The surface this minibinder covers is a patch of loops, strands and short helices on an ABC transporter substrate-binding protein from Klebsiella pneumoniae. It mixes exposed hydrophobic side chains with a few charged ones and an accessible stretch of backbone.

Target sequence: EKPSGLVPGLANEWHIDPQNTSRWIFTLRPGVKFHDGTEVNADAIVWNVDKVLNKAAPQYAPGQIGNTLSRMPTLTGAEKIDDHTVALTTSEPDALLPYNITNLFVVSPTAWQKQYDAVPASVGDSAARSKQAWTAFAAHAVGSGPFKLEKLVPRQQLI

Starting binder sequence: GETYRIRSAVIEDSDGSTVPIPVEFDDDEDDDDFMAQAMEAVEIAYDLYLEYEFDENARVRFTDENGQVWYAYLSNFPFFQ

Predicted starting complex, target first:
Amino acid sequence: EKPSGLVPGLANEWHIDPQNTSRWIFTLRPGVKFHDGTEVNADAIVWNVDKVLNKAAPQYAPGQIGNTLSRMPTLTGAEKIDDHTVALTTSEPDALLPYNITNLFVVSPTAWQKQYDAVPASVGDSAARSKQAWTAFAAHAVGSGPFKLEKLVPRQQLI
Amino acid sequence: GETYRIRSAVIEDSDGSTVPIPVEFDDDEDDDDFMAQAMEAVEIAYDLYLEYEFDENARVRFTDENGQVWYAYLSNFPFFQ
Repeated sequence: EKPSGLVPGLANEWHIDPQNTSRWIFTLRPGVKFHDGTEVNADAIVWNVDKVLNKAAPQYAPGQIGNTLSRMPTLTGAEKIDDHTVALTTSEPDALLPYNITNLFVVSPTAWQKQYDAVPASVGDSAARSKQAWTAFAAHAVGSGPFKLEKLVPRQQLI
Repeated sequence: GETYRIRSAVIEDSDGSTVPIPVEFDDDEDDDDFMAQAMEAVEIAYDLYLEYEFDENARVRFTDENGQVWYAYLSNFPFFQ
């Protein structure tokens, strides 16, 4: 199905890194905020990719993997280039990663950290605390929605 | 921006066997973007998947005008479900 570019999204431009065809570079819209008023910037995107990829991250959310990584099996990481530019890396050249990245739900790292910090240390290790933090966070979820593209580059049709 | 022009696409099953995807990559594609070309091929591949018994891990393998290979996995798209 052809993509729709009418829904506002987090990124307004994307392209393959010309030096690495397994690396997509996304430009984020400046001034987009989570509902808690914090900015949706490259740091937030990297944090959100870590939540589904990095088992050592406090925010690691194994319950979200089935809805995210199963639809992006090539995704291997994210790297901040600057405040509004992030690279997403893949295990092989992935022609359609920008379409598939919309399966990544982007939530406020600040709002999540607040829930995590409220979990008593007596709960257990980081994984146990993270599980409770995600349960509490889900009750008061603060996010911007899926990682949506503001608009795909329009295809010019000759008539 | 860097441009890539897809020239051919096949469905590749998990055992390495392939079936050509019957899509035209028109000569006026200077106006086409890479992802639009890839998505059109994926949509046709999905129709072929429904008609032929590919396994659920089948992927589309694209070759661009410079010989670079790209992939897209059919299971990555919601309409495939």

At the outset, the binder's first helix lies over the target's Leu96, while its fourth strand runs along the target loop from Glu92 to Ala95. The binder's tail reaches toward the target's Arg71 and Asn100. All structures and binding effects described here are computed, and none has been measured in an experiment. Each mutant is built on the best design so far, the baseline, and compared with it.

## Mutant 1: Asn76Lys

The binder is modified through Asn76Lys, and its predicted affinity holds steady. In the binder's tail loop, Asn76 rests against the target's Arg71, Pro73 and Asn100, and its backbone hydrogen-bonds to Asn100. Lysine trades all this for contact with the target's Ser70. The even result suggests that asparagine contributes little overall, and it stays in the baseline.

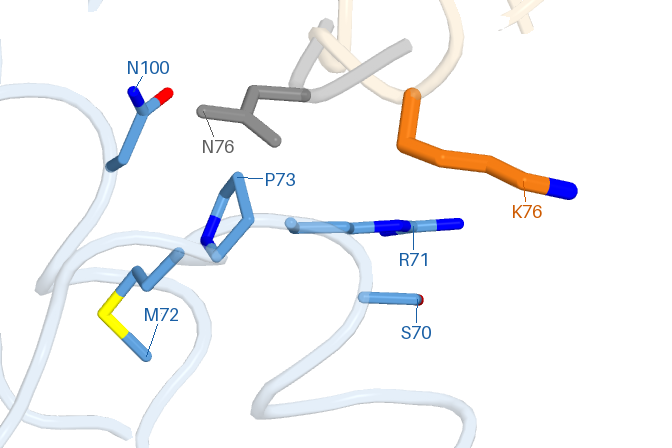
Asn76Lys near the target's Ser70, Arg71, Pro73 and Asn100, with the old side chain gray, the new one orange and target residues blue. Only one of the repeated predictions is pictured each time, with dashes for its possible hydrogen bonds; the text follows the consensus of the predictions, so the two can differ.

## Mutant 2: Met35Asn

Against the baseline, Met35Asn loses heavily on predicted affinity. Met35 extends from the binder's first helix into a hydrophobic cluster formed by the target's Trp24, Leu96, Pro98 and Tyr99. With asparagine, no reliable bound arrangement emerges. A short, polar amide is probably a poor substitute for a flexible, greasy chain that can mold itself to these neighbors.

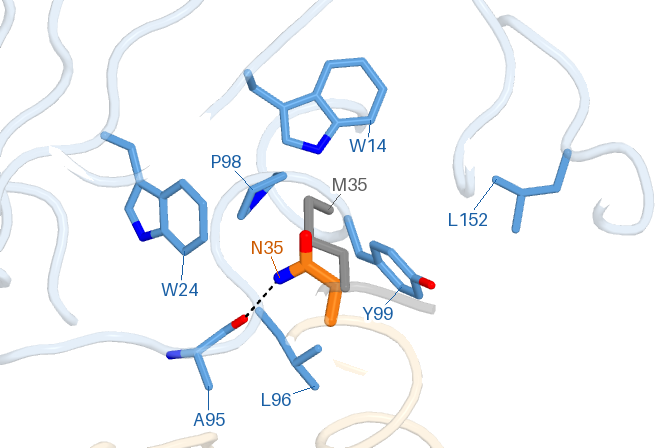
Met35Asn with the target's Trp24, Leu96, Pro98 and Tyr99.

## Mutant 3: Asp28Gln and Ala38Leu

The modeled interface after Asp28Gln and Ala38Leu is plausibly far less stable, and the binder's placement becomes uncertain. Its Asp28 sits in a loop with no lasting target contact, whereas Ala38, on the first helix, touches the target's Leu96. Leucine may overcrowd that spot, though the two mutations cannot be judged separately.

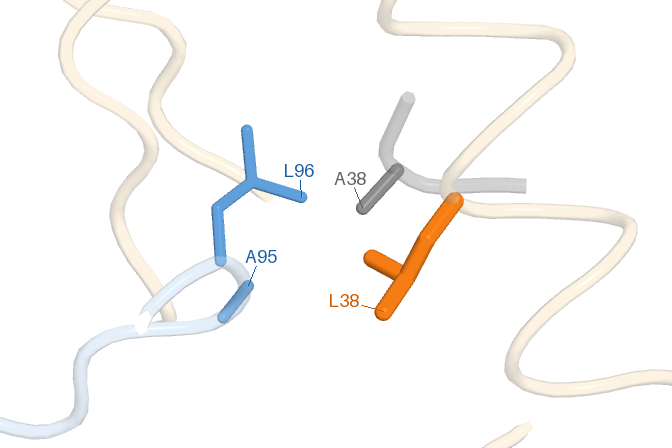
Ala38Leu beside the target's Ala95 and Leu96.

## Mutant 4: Tyr73Lys

For Tyr73Lys, the predicted result is a large loss in binding relative to the baseline. On the binder's fourth strand, Tyr73 lies against the target's Pro73, Thr74 and Glu92 and hydrogen-bonds to that glutamate. Lysine might seem a natural partner for an acid, but this mutant has no dependable docked position. Charge apparently cannot replace a flat ring carrying a well-placed hydroxyl.

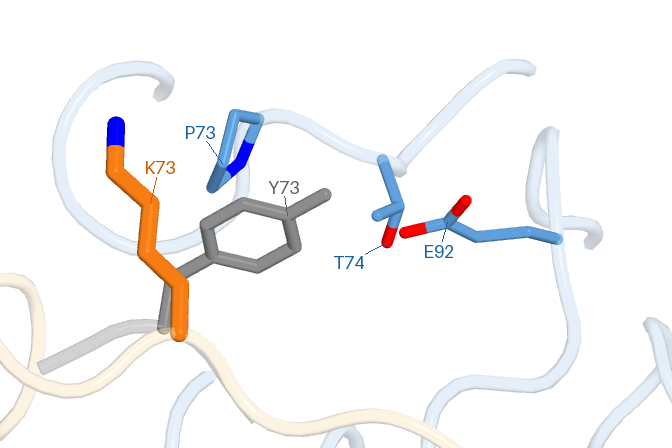
Tyr73Lys with the target's Pro73, Thr74 and Glu92.

## Mutant 5: Asn76Ala

With Asn76Ala, the binder's predicted affinity rises sharply. Alanine keeps the contact with the target's Arg71 and the backbone hydrogen bond to Asn100, but no longer rests on Pro73 or Asn100. Elsewhere, the binder's Phe34 leaves the target's Trp24.

Lost contacts do not explain a gain. One possibility is that a methyl group lets the loop settle without the cost of stripping water from an amide. This mutant becomes the baseline.

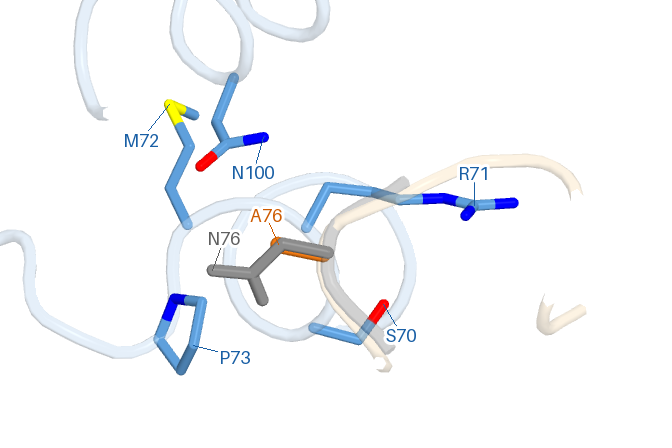
Asn76Ala near the target's Arg71, Pro73 and Asn100.

## Mutant 6: Glu43Thr and Trp70Leu

The mutant carrying Glu43Thr and Trp70Leu falls far behind the baseline on predicted affinity. Neither residue at binder position 43, in the first helix, engages the target. Trp70, on the fourth strand, spans the target's Ile16, Thr21, Pro93 and Ala95, and the smaller leucine misses Thr21. The binder's tail also shifts, breaking Ala76's backbone bond to the target's Asn100. Losing the broad indole ring is the likelier cause, but it is not tested alone.

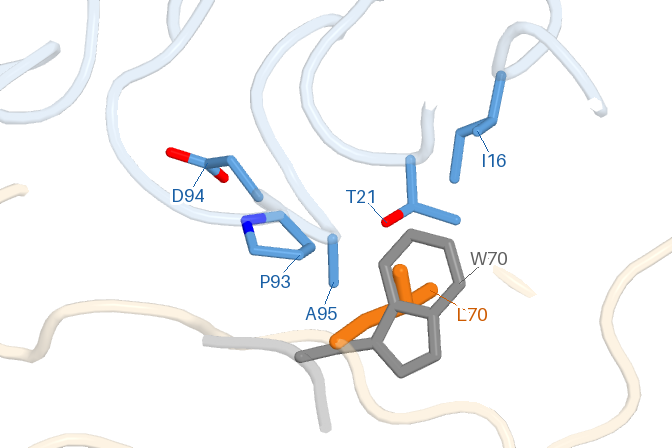
Trp70Leu with the target's Ile16, Thr21, Pro93 and Ala95.

## Mutant 7: Phe34Lys

After Phe34Lys, the computed interface is plausibly less stable. Phe34, on the binder's first helix, covers the target's Ala95, while lysine finds no steady partner. The binder's Tyr4 moves from the target's Ile16 to Trp24 and Ala95, and its Met35 loses touch with Trp24. This rearrangement does not seem to make up for removing a nonpolar ring from a nonpolar patch.

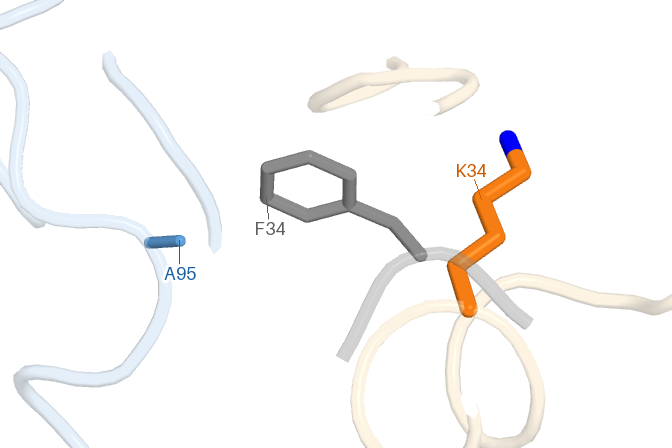
Phe34Lys beside the target's Ala95.

## Mutant 8: Ala38Met and Pro78Asp

Binding of the mutant with Ala38Met and Pro78Asp is predicted to be much weaker than the baseline's. Methionine gives up alanine's contact with the target's Leu96 and only grazes Ala95. Nearby, the binder's Phe34 loses the target's Ala95, and its Met35 loses Trp24 and Pro98, as though the helix were being wedged away.

In the binder's tail, aspartate replaces a loosely touching proline and forms a salt bridge with the target's Arg71, which is not enough to rescue the pair. As in mutant 3, crowding at position 38 is a reasonable but unproven explanation.

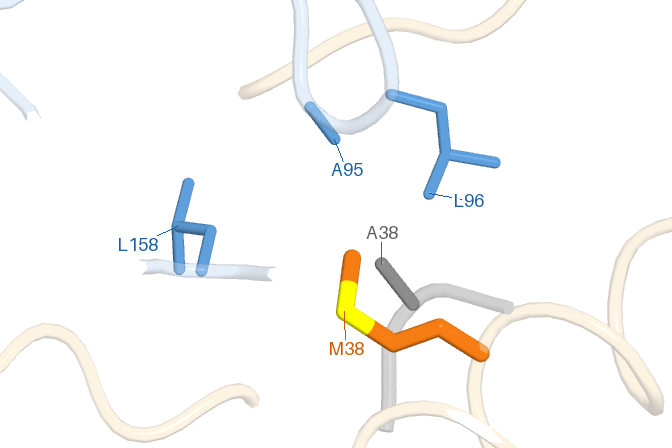
Ala38Met near the target's Ala95, Leu96 and Leu158.

## Mutant 9: Tyr4Trp and Glu40Trp

Modified through Tyr4Trp and Glu40Trp, the binder keeps about the same predicted affinity. In its N-terminal loop, Trp4 retains tyrosine's contact with the target's Ile16 and adds Pro18. On the first helix, Trp40 reaches the target's Leu158, where glutamate had no partner. These additions may be too peripheral to matter, and neither is carried forward.

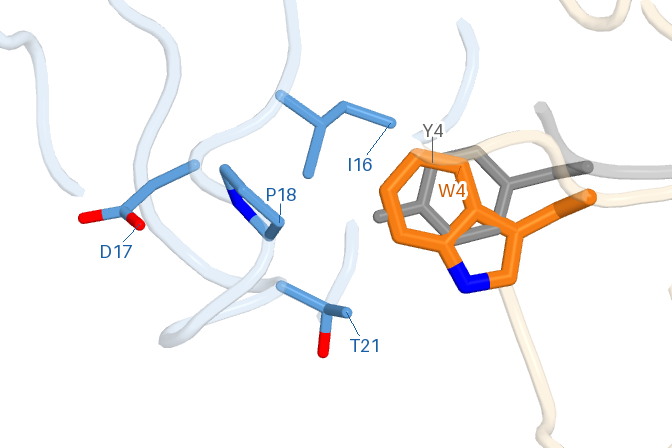
Tyr4Trp with the target's Ile16, Asp17, Pro18 and Thr21.

## Mutant 10: Tyr73Trp

Set against the baseline, Tyr73Trp loses on predicted affinity. Tryptophan still lies on the target's Pro73, Thr74 and Glu92, but tyrosine's hydrogen bond to Glu92 disappears. So does the salt bridge from the binder's Arg59 to the same glutamate. An aromatic ring seems to do only part of the job, with tyrosine's size and hydroxyl better suited to this polar network.

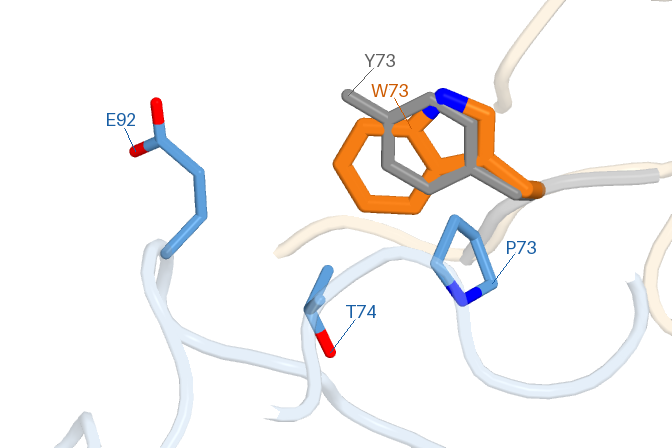
Tyr73Trp against the target's Pro73, Thr74 and Glu92.

## Mutant 11: Tyr71Phe

The modeled interface after Tyr71Phe is plausibly as stable as before. Both residues, on the binder's fourth strand, touch the target's Glu92 and form backbone-to-backbone hydrogen bonds with Pro93 and Ala95. Those bonds need no particular side-chain group, so the hydroxyl appears dispensable here. The baseline keeps tyrosine.

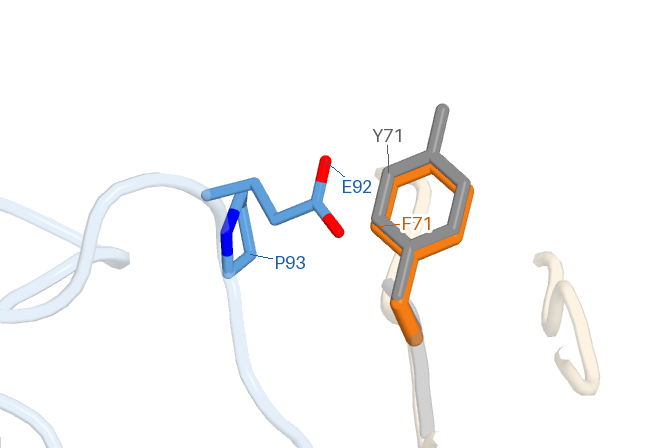
Tyr71Phe beside the target's Glu92 and Pro93.

## Mutant 12: Tyr73Lys and Gln81Tyr

For Tyr73Lys together with Gln81Tyr, the predicted result is a large drop in binding. Lysine touches only the target's Pro73, abandoning Thr74 and Glu92. At the binder's C-terminus, tyrosine loses glutamine's contact with the target's Arg71, and the binder's Ala76 loses its bond to the target's Asn100. Since Tyr73Lys alone was very damaging in the starting design, it could account for this outcome.

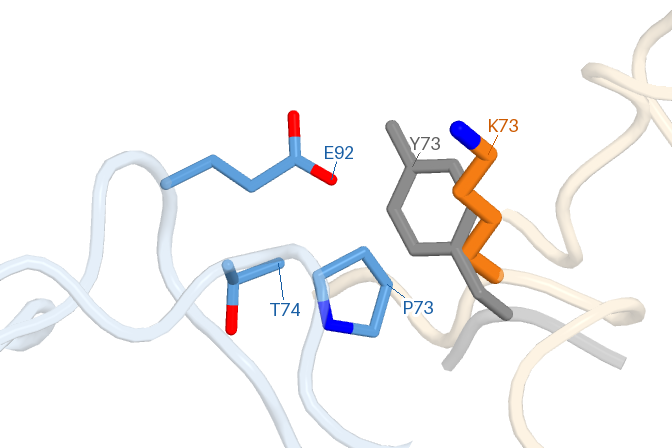
Tyr73Lys among the target's Pro73, Thr74 and Glu92.

## Mutant 13: Ala76Ile and Phe77Leu

When Ala76Ile and Phe77Leu are introduced, predicted affinity falls. In the baseline's tail, Phe77 rests on the target's Leu96 and its backbone hydrogen-bonds to Arg71, but leucine holds neither interaction. Isoleucine contacts the target's Leu96 and Asn100, while giving up alanine's Arg71 contact and backbone bond to Asn100. Either mutation could be unseating the loop.

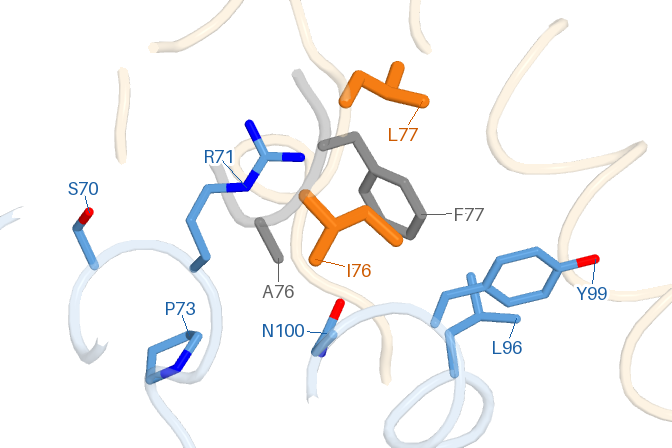
Ala76Ile and Phe77Leu with the target's Arg71, Leu96, Tyr99 and Asn100.

## Mutant 14: Tyr4Met and Ser75Glu

Against the baseline, the pairing of Tyr4Met and Ser75Glu loses badly on predicted affinity. Methionine preserves the contact with the target's Ile16. Glutamate, like the serine it replaces in the binder's tail, only brushes the target's Ser70 and Arg71, and now also Pro73. The binder's Gln81 slips off that arginine. These modest changes leave the size of the loss unexplained.

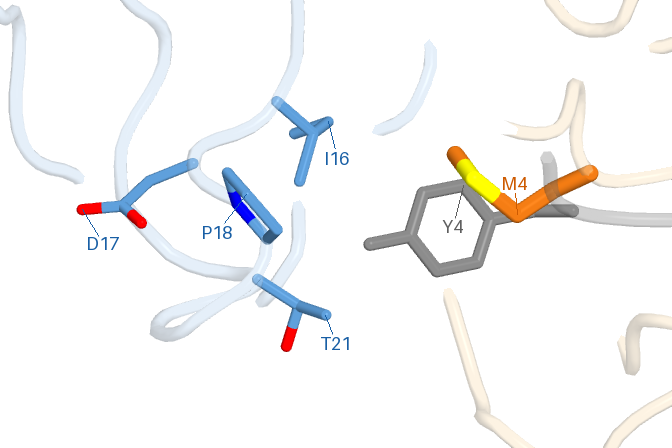
Tyr4Met near the target's Ile16, Pro18 and Thr21.

## Mutant 15: Ala76Tyr

With Ala76Tyr, the predicted interface is plausibly less stable. Tyrosine lies against the target's Arg71 and Pro73, but the backbone bond to Asn100 is gone. The binder's Met35 also loses the target's Tyr99, and its Gln81 loses Arg71. Taken with asparagine, lysine and isoleucine, this suggests that the loop sits best with a very small side chain here.

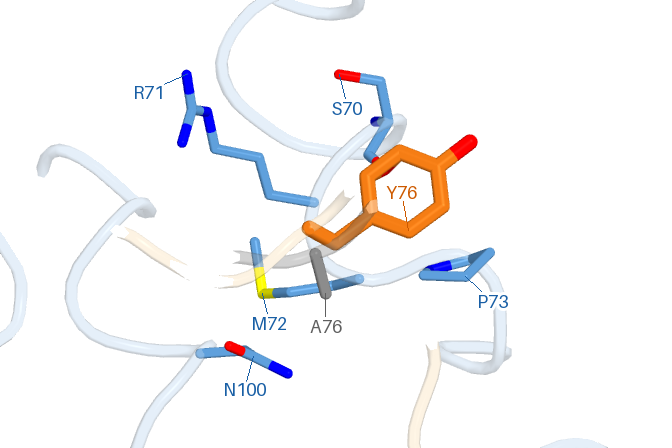
Ala76Tyr with the target's Arg71, Pro73 and Asn100.

## Mutant 16: Gln81Asn

Predicted binding for Gln81Asn is on a par with the baseline. Shortening the binder's last side chain reduces its contact with the target's Arg71 to a glancing touch. Chain ends are often mobile, and this contact probably contributes little. Glutamine is retained.

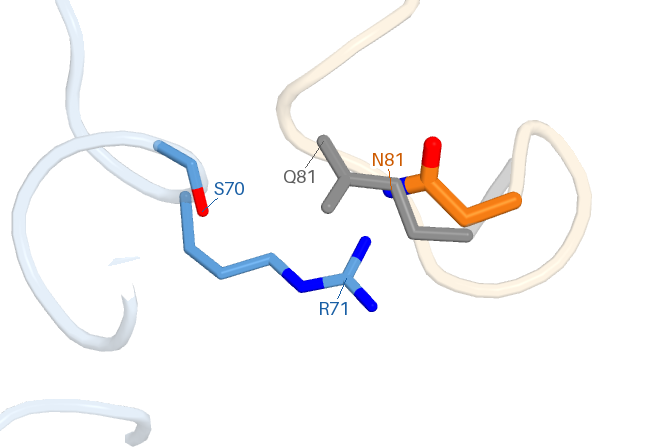
Gln81Asn near the target's Ser70 and Arg71.

## Mutant 17: Tyr71Val and Ser75Arg

The binder is modified through Tyr71Val and Ser75Arg, and its predicted affinity rises. Valine, well suited to strands, keeps the contact with the target's Glu92 and the backbone bonds to Pro93 and Ala95. Where serine barely reached the target, arginine lies along Ser70 and hydrogen-bonds to its backbone, while its own backbone bonds to the target's Arg71.

The binder's Ala76 gains a backbone bond to the target's Asn103, although its Gln81 leaves Arg71. A better anchored tail is a plausible explanation, but neither mutation is isolated. Both are carried forward.

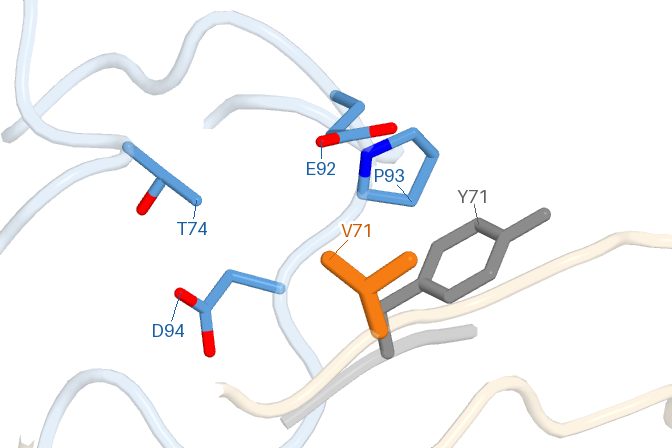
Tyr71Val with the target's Thr74, Glu92, Pro93 and Asp94.

## What this target wants

The best design overall is mutant 17, which carries Tyr71Val, Ser75Arg and Asn76Ala and is predicted to bind far better than the starting design.

Final binder sequence: GETYRIRSAVIEDSDGSTVPIPVEFDDDEDDDDFMAQAMEAVEIAYDLYLEYEFDENARVRFTDENGQVWVAYLRAFPFFQ

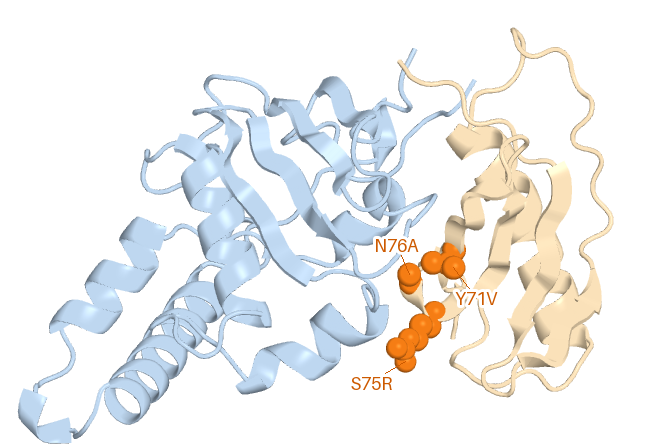
The final complex, with the target pale blue, the binder pale orange and the side chains that differ from the start shown as orange spheres.

The predictions favor a hydrophobic face on the binder's first helix. Met35 fills the cluster around the target's Trp24, Leu96, Pro98 and Tyr99, and Phe34 covers Ala95. Polar or charged replacements are disfavored at these positions, and Ala38 is probably best left small.

On the binder's fourth strand, they favor tyrosine at 73, whose hydroxyl joins Arg59 in holding the target's Glu92, and probably a broad tryptophan at 70. Position 71 appears to work mainly through its backbone and accepts tyrosine, phenylalanine or valine.

In the binder's tail, the models favor alanine at 76 and, less certainly, arginine at 75 and phenylalanine at 77, an arrangement that bonds to the target's Ser70, Arg71, Asn100 and Asn103. They argue against adding bulk at 38 or 76, and against counting on an opposite charge or extra contact at the rim to improve binding.